Side-chain replacements in an antibody Fv against a Ruminococcus gnavus acyl carrier protein

The starting design was an antibody Fv positioned against an acyl carrier protein from Ruminococcus gnavus. All structures and binding effects described here were predicted by computation, and none is an experimental result.

Target sequence: MRYRNMEIENEIRKIVCSHVDVVLDPDKIQNNGTFDLLGINSINFIRIIIELEEKYSCEFDIDMLSFDAYPNFGEFVKYVKSIVPEN

Starting design: VH: EVQLLESGGGLVQPGGSLRLSCAASGFTVRKSEMSWVRQAPGKGLEWVSAITGRIGITYYADSVKGRFTISRDNSKNTLYLQMNSLRAEDTAVYYCARLLFFTKEPNGLWGRGTLVTVSS VL: QSVLTQPPSVSAAPGQKVTISCSGSSSNIGKDPVSWYQQLPGTAPKLLIYDNSKRPSGIPDRFSGSKSGTSATLGITGLQTGDEADYYCGTADVSRDSFVFGGGTKLTVL

Predicted starting complex, target first:
Amino acid sequence: MRYRNMEIENEIRKIVCSHVDVVLDPDKIQNNGTFDLLGINSINFIRIIIELEEKYSCEFDIDMLSFDAYPNFGEFVKYVKSIVPEN
Amino acid sequence: EVQLLESGGGLVQPGGSLRLSCAASGFTVRKSEMSWVRQAPGKGLEWVSAITGRIGITYYADSVKGRFTISRDNSKNTLYLQMNSLRAEDTAVYYCARLLFFTKEPNGLWGRGTLVTVSS
Amino acid sequence: QSVLTQPPSVSAAPGQKVTISCSGSSSNIGKDPVSWYQQLPGTAPKLLIYDNSKRPSGIPDRFSGSKSGTSATLGITGLQTGDEADYYCGTADVSRDSFVFGGGTKLTVL
Repeated sequence: MRYRNMEIENEIRKIVCSHVDVVLDPDKIQNNGTFDLLGINSINFIRIIIELEEKYSCEFDIDMLSFDAYPNFGEFVKYVKSIVPEN
Repeated sequence: EVQLLESGGGLVQPGGSLRLSCAASGFTVRKSEMSWVRQAPGKGLEWVSAITGRIGITYYADSVKGRFTISRDNSKNTLYLQMNSLRAEDTAVYYCARLLFFTKEPNGLWGRGTLVTVSS
Repeated sequence: QSVLTQPPSVSAAPGQKVTISCSGSSSNIGKDPVSWYQQLPGTAPKLLIYDNSKRPSGIPDRFSGSKSGTSATLGITGLQTGDEADYYCGTADVSRDSFVFGGGTKLTVL
């Protein structure tokens, strides 16, 4: 459980970094960091969601498709973990 | 094989309506981004609309917002474009296509196009 | 007129090389991958280059793409008469929440 949760968080960090224009170190994304500081916009956020849904066979709620729904990166990670199927 | 086939084009008067269809085979439209692109006679390509994602997030060019509606019927594996309040400047060949809007590796698939003529 | 600016036409002799430019802005080419499309006379467009510089299967390596800042370039070497077509660049545009094409470039092979 704890190992799987850290693995999911590490993959979220990699996927986010792969869709922004700036070079980011995934390990340096702060949990209290806001998405505008990460170079996230309305288009690349949807790309991140599509990749996460494909990778984990999960489905984002319609109200959670805007990066404005998340106060910070940590809350995004928490939401994604909550919708990834067990096992 | 993988292919796209548009239909529903024709002659319509200004202010009229028309629905275009795009039947897909060899892949599932539900999982693919899909676009409508148009080309007026003798002119370049103009992107019109796209739909992507599992729930069907839609996007529109400013020139068609409020008049055109993109949709899909996953049970028929078919993409639609409902065009209302048509104008002469909407006259074009309409293509359905997969573009590199939301994915990095589109298969580059385009249909053959269907002609829409808006004229009195 | 077009969000992305291309020269209206270019020409060269068979066997020669041409480049086709595509000029945009920080809200499109500056932030997003560029794709190129070839439209042979009387046909639908087809994908020629994606992700700035990659070729789909079946596209010969004499077609190349690159991107620098807010501009992209399509290169064609070893020109053949069958390359005579219209060429379009395309990319996403964040400020418009849309996909945008260049105005197109007609290539004539003399």

Numbering is sequential along each chain, with no antibody scheme applied. Binder residues are marked heavy or light, and all others belong to the target.

In the starting model, heavy F101 and heavy F102 of CDR-H3 lay against a target helix. Heavy F101 touched I43 and hydrogen-bonded through its backbone to R47, while heavy F102 covered I43, I46 and R47. In CDR-H2, heavy R54 formed salt bridges with E53 and E59 and a hydrogen bond to the F60 backbone, and heavy I55 rested on L65. Heavy K104 hydrogen-bonded to the S18 backbone. Light D32 paired with R47, light A92 met I43, light V94 leaned on N41, and light D97 hydrogen-bonded to S42. Each round began from the best design so far, called the parent sequence.

1. Heavy Y59F/F101S with light A92Y was expected to reduce affinity sharply. The variant could not be placed reliably, so its contacts were unknown. Serine removed the aromatic ring that heavy F101 had laid on I43, and tyrosine added bulk where light A92 met the same residue. Either might have disturbed that patch, whereas heavy Y59 had only grazed I46. The starting design remained the parent sequence.

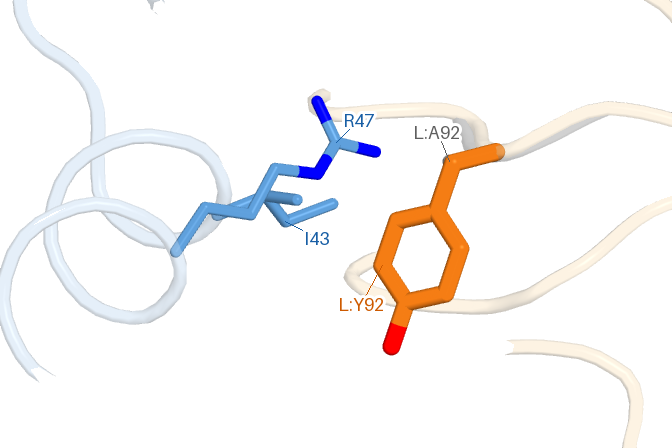
Light A92Y overlaid on the parent pose, with the old side chain in gray, the new one in orange, and target I43 and R47 in blue. Here and below, any dashes link polar atoms that lie close in one sampled model; the text goes by what most predictions agree on, which may be fewer bonds.

2. For heavy T52V/Y59G with light D97I, a large loss of affinity was predicted, and the set was dropped. No dependable binding arrangement emerged. Both heavy residues had been marginal neighbours of I46, but light D97 had made a hydrogen bond to S42 that an isoleucine side chain cannot supply. Glycine may also have loosened the heavy chain locally.

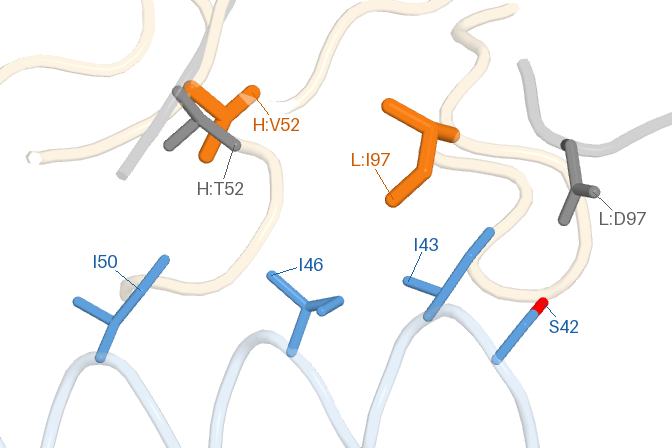
Light D97I and heavy T52V overlaid on the parent pose, near target S42, I43, I46 and I50.

3. Light V94L alone was expected to reduce affinity and was not kept. Valine had sat against N41, and with leucine the model no longer settled on a trustworthy pose. Both side chains are hydrophobic, so shape was the likelier issue: leucine reaches farther and branches farther from the backbone.

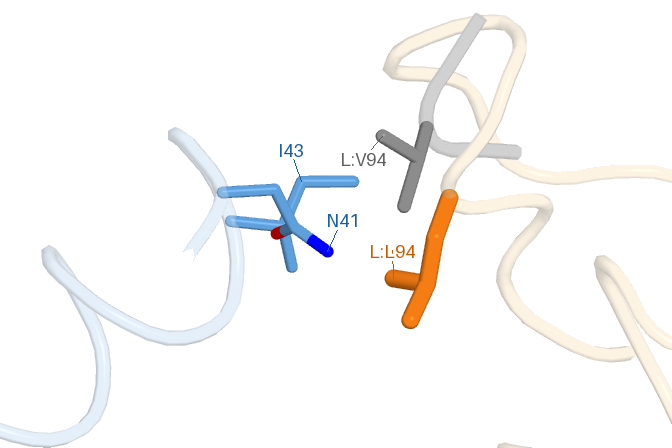
Light V94L beside target N41 and I43.

4. This round combined heavy S32Y/R54G/K104T, and expected affinity fell steeply. Glycine stripped away the side chain that had engaged E53, E59 and the F60 backbone, while threonine replaced the lysine that had reached S18. Heavy S32 had made no lasting contact. Losing the arginine was a plausible cause, but the new pose was too uncertain to confirm it, and the parent sequence stood.

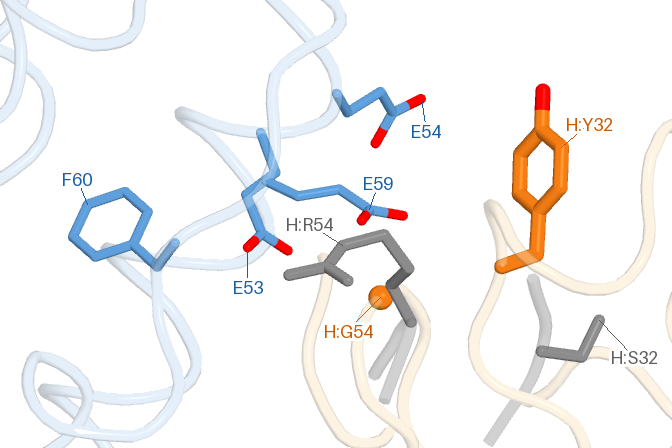
Heavy R54G and heavy S32Y with target E53, E54, E59 and F60.

5. Heavy G53P was expected to enhance affinity. Glycine had made no stable contact, whereas the proline ring settled against I50. Proline also restricts the backbone, so it may have steadied CDR-H2 while adding nonpolar contact. Elsewhere, heavy T52 reached I50, light V94 reached I43, and heavy R30 formed a salt bridge with E59. In exchange, heavy R54 lost its salt bridges to E53 and E59, and heavy F102 came off I43. This variant became the parent sequence.

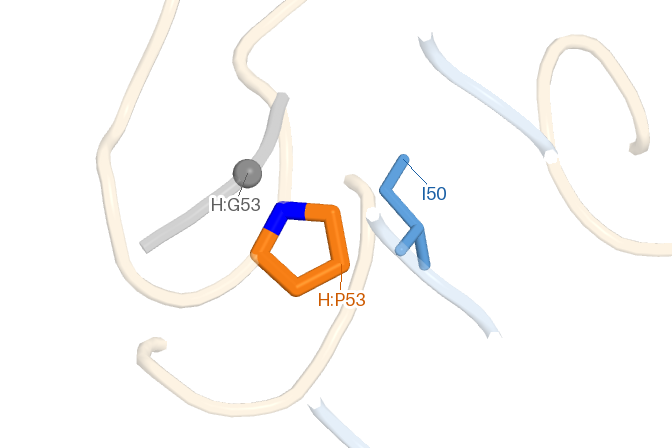
Heavy G53P next to target I50.

6. With heavy T52A/I55L/Y59L, affinity was expected to drop greatly, so none was retained. Alanine only skimmed I46 and I50, where heavy T52 had rested against I50. Heavy L55 stayed on E53 but traded L65 for I49, and heavy L59 lost the tyrosine's faint contact with I43 and I46. The pose also shifted, separating light V94 from I43 and light D97 from S42, which suggested that the damage had spread across the interface.

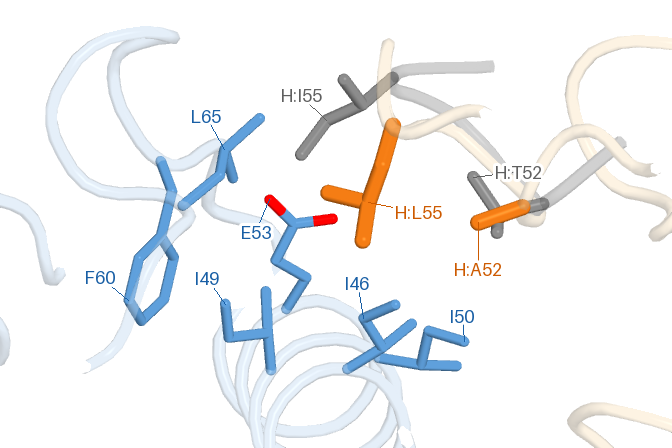
Heavy I55L and heavy T52A among target I46, I49, I50, E53, F60 and L65.

7. Heavy T52V/R54E/I57L lowered the expected affinity and was set aside. Heavy V52 and heavy L57 both gained I46 while keeping I50 and L65, respectively. However, heavy E54 brought a negative charge near target E53, where the arginine had been in loose contact, and heavy R30 lost its salt bridge to E59. Poorer electrostatics may have outweighed the added packing.

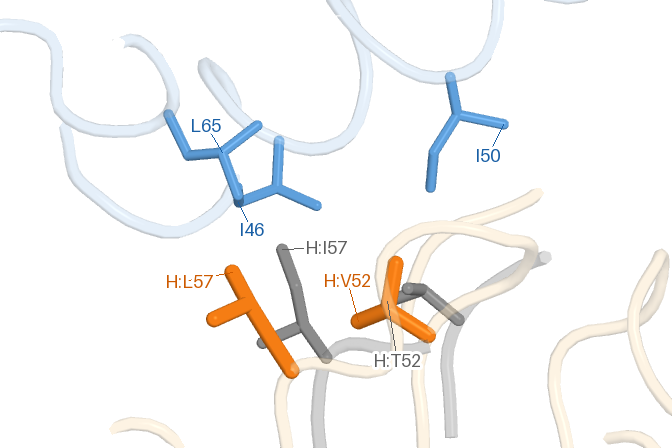
Heavy T52V and heavy I57L with target I46, I50 and L65.

8. Heavy R30Y was expected to leave affinity about the same. The salt bridge to E59 became a hydrogen bond, and heavy R54 moved into contact with E53. A neutral polar partner apparently served E59 about as well as a charged one. The parent sequence kept its arginine.

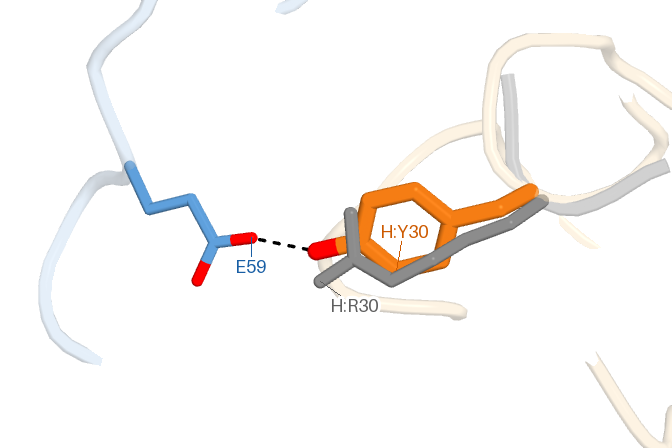
Heavy R30Y beside target E59.

9. A severe reduction in affinity was predicted for heavy F102E with light D32E/A92H, and the variant was discarded. It had no credible pose. Heavy F102 had covered I46, R47 and I50, and placing a carboxylate against those isoleucines was probably costly, even with R47 nearby. The light replacements also lengthened the salt-bridge partner of R47 and enlarged a residue close to I43, so blame could not be assigned singly.

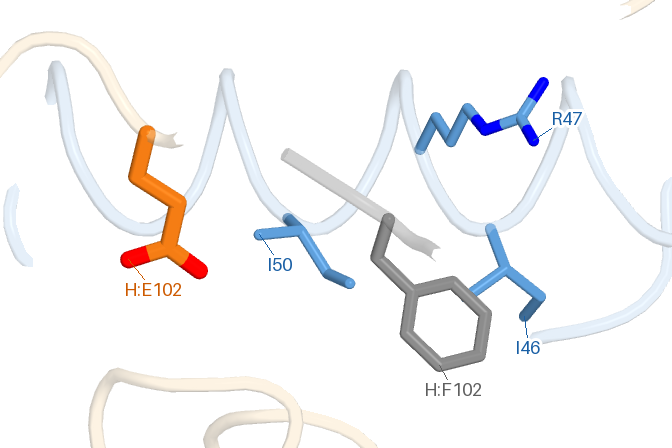
Heavy F102E overlaid on the parent pose, with target I46, R47 and I50.

10. Light D32L made little difference to expected affinity and was not adopted. Leucine gave up the salt bridge to R47 and lay against I43 instead. Heavy L100 gained a backbone hydrogen bond to R47, heavy R54 met E53, and heavy I55 met I62, while light D97 let go of S42. The gains seemed to offset the losses.

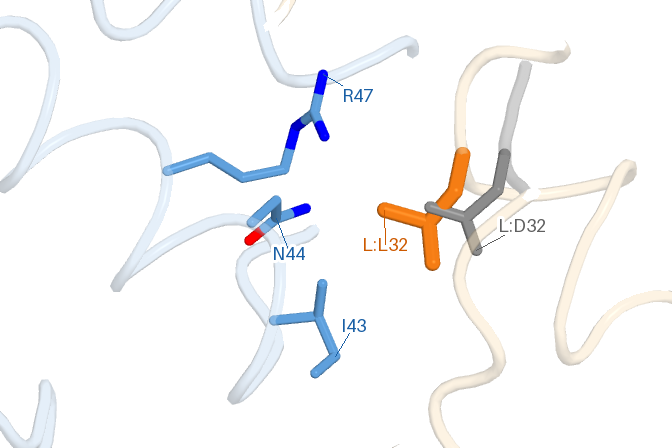
Light D32L near target I43, N44 and R47.

11. Heavy T52S/P53V with light V94A was expected to reduce affinity substantially, leaving the parent sequence in place. Both heavy residues had contacted I50, and light V94 had spanned N41 and I43. The variant's placement was unresolved, but serine and alanine offered less nonpolar surface, and valine lacked the backbone constraint of proline. Any of these could have contributed.

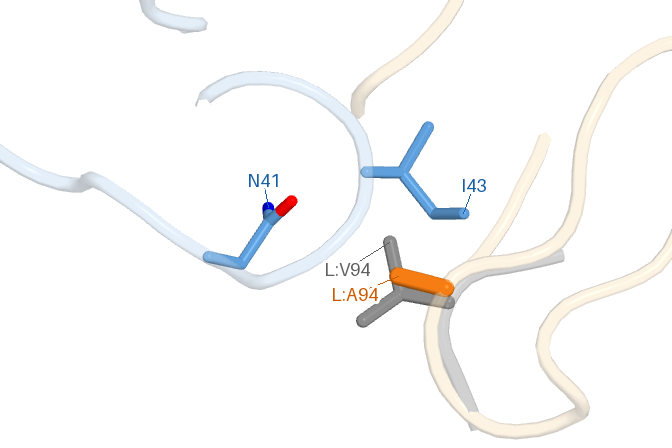
Light V94A overlaid on the parent pose, beside target N41 and I43.

12. Tried by itself, light A92Y was expected to reduce affinity. Alanine had only brushed I43 and R47, whereas tyrosine made fuller contact with I43. Heavy F102 also regained I43, but light V94 lost it. These contacts did not clearly explain the decline, although the large ring may have crowded its neighbour. Alanine stayed.

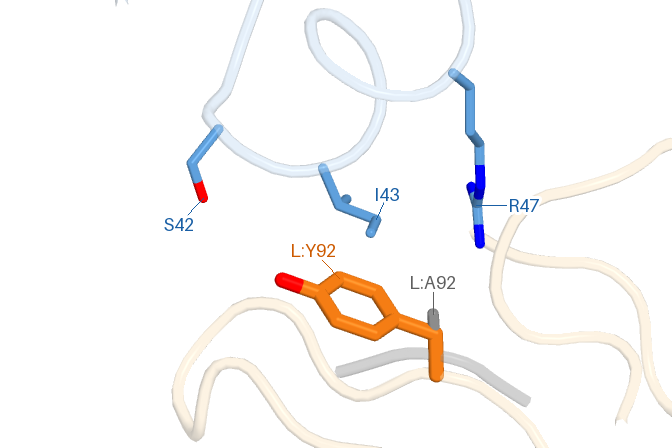
Light A92Y with target S42, I43 and R47.

13. Heavy T52F/I55K with light K31Y brought a large drop in predicted affinity and was rejected. No reliable complex was obtained. Phenylalanine added bulk where heavy T52 had met I50, lysine added charge where heavy I55 had touched E53 and L65, and tyrosine could not reproduce the salt bridge from light K31 to D21. Their effects could not be separated.

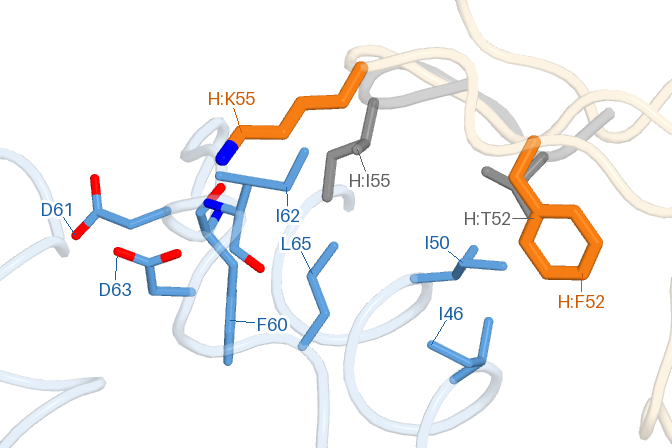
Heavy I55K and heavy T52F overlaid on the parent pose, with target residues including I46, I50, I62 and L65.

14. Enhanced affinity was expected from heavy L99G/T103S/K104T, which became the new parent sequence. Heavy K104 had been only fleetingly near S18, while the shorter threonine nestled against H19. Heavy positions 99 and 103 had no consistent target contact before or after, but may have altered the shape of CDR-H3. Heavy F102 recovered I43 and heavy R54 closed on E53, although heavy T52 left I50. The benefit could be credited only to the set.

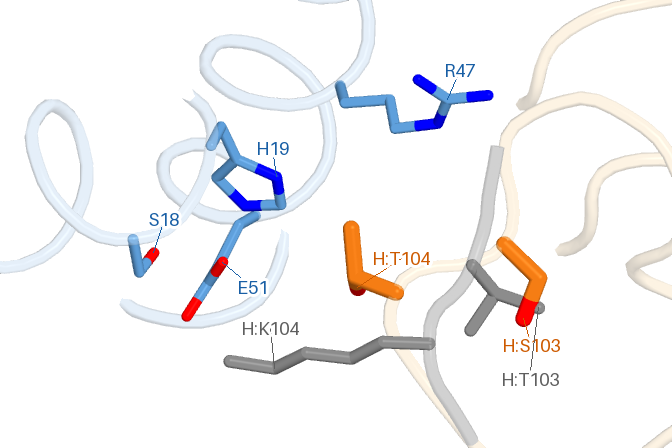
Heavy K104T and heavy T103S near target S18, H19, R47 and E51.

15. Heavy R54T was expected to reduce affinity sharply and was not carried forward. In this parent sequence, the arginine lay along E53 and E59 and formed salt bridges with target E53 and E54. Threonine kept only the contact with E59. As a lone replacement, it gave good grounds to infer that this acidic patch favored a long, positively charged side chain.

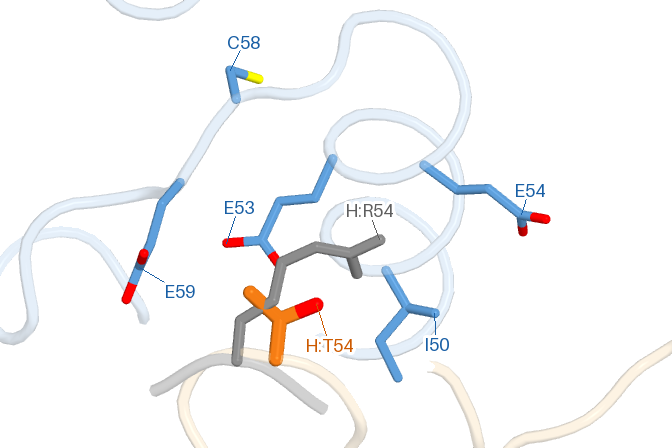
Heavy R54T with target I50, E53, E54, C58 and E59.

16. For heavy I55L/F101H/F102Y, predicted affinity was much lower, and the parent sequence was kept. Heavy I55 had touched I62, and the phenylalanines had together covered I43, I46, R47 and I50. Histidine and tyrosine preserved rings but added polarity against a largely nonpolar surface, while leucine changed the branching. With no convincing pose, these explanations remained tentative.

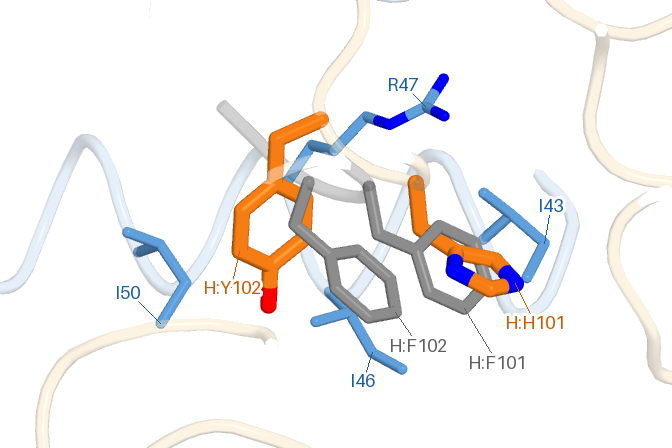
Heavy F102Y and heavy F101H with target I43, I46, R47 and I50.

The best design overall carried heavy G53P/L99G/T103S/K104T, from rounds 5 and 14, with the light chain unchanged. It was expected to have far higher affinity than the start, although its modelled interface was only moderately confident.

Final design: VH: EVQLLESGGGLVQPGGSLRLSCAASGFTVRKSEMSWVRQAPGKGLEWVSAITPRIGITYYADSVKGRFTISRDNSKNTLYLQMNSLRAEDTAVYYCARGLFFSTEPNGLWGRGTLVTVSS VL: QSVLTQPPSVSAAPGQKVTISCSGSSSNIGKDPVSWYQQLPGTAPKLLIYDNSKRPSGIPDRFSGSKSGTSATLGITGLQTGDEADYYCGTADVSRDSFVFGGGTKLTVL

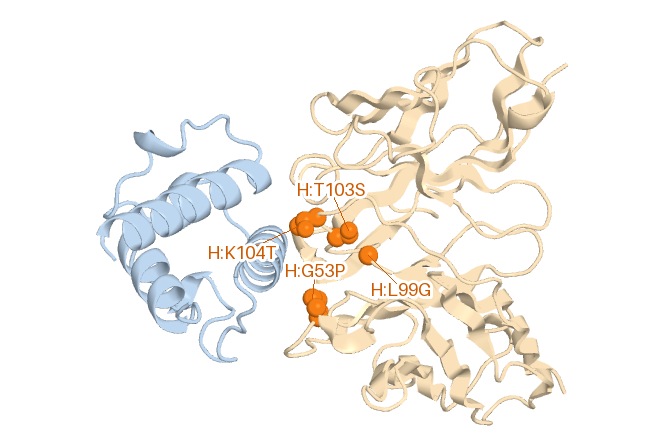
The whole final complex, with the target in pale blue, the binder in pale orange, and side chains that differ from the start as orange spheres.

Taken together, the predictions favored nonpolar cover for the target helix bearing I43, I46 and I50. Heavy F101 and heavy F102 supplied aromatic rings and heavy P53 added a rigid contact, with compact light A92 and light V94 alongside. Heavy I55 and heavy I57 extended the hydrophobic contact to I62 and L65. Heavy T104 on H19 was favored in combination with heavy G99 and heavy S103.

Around that core, the predictions favored arginine at heavy 54, facing target E53, E54 and E59. Other charge pairs were more negotiable, since heavy 30 accepted tyrosine and light 32 accepted leucine. The final model also had light D97 bonded to S42 and light K67 paired with D21, while heavy E105 sat near target E54, a possible repulsion that was never tested.

The clearest things to avoid were a short, neutral side chain at heavy 54 and extra bulk at light 92 or 94. The predictions also disfavored more polar residues at heavy 101 or 102 and replacements at heavy 52 or 55, though that evidence came only from combined changes.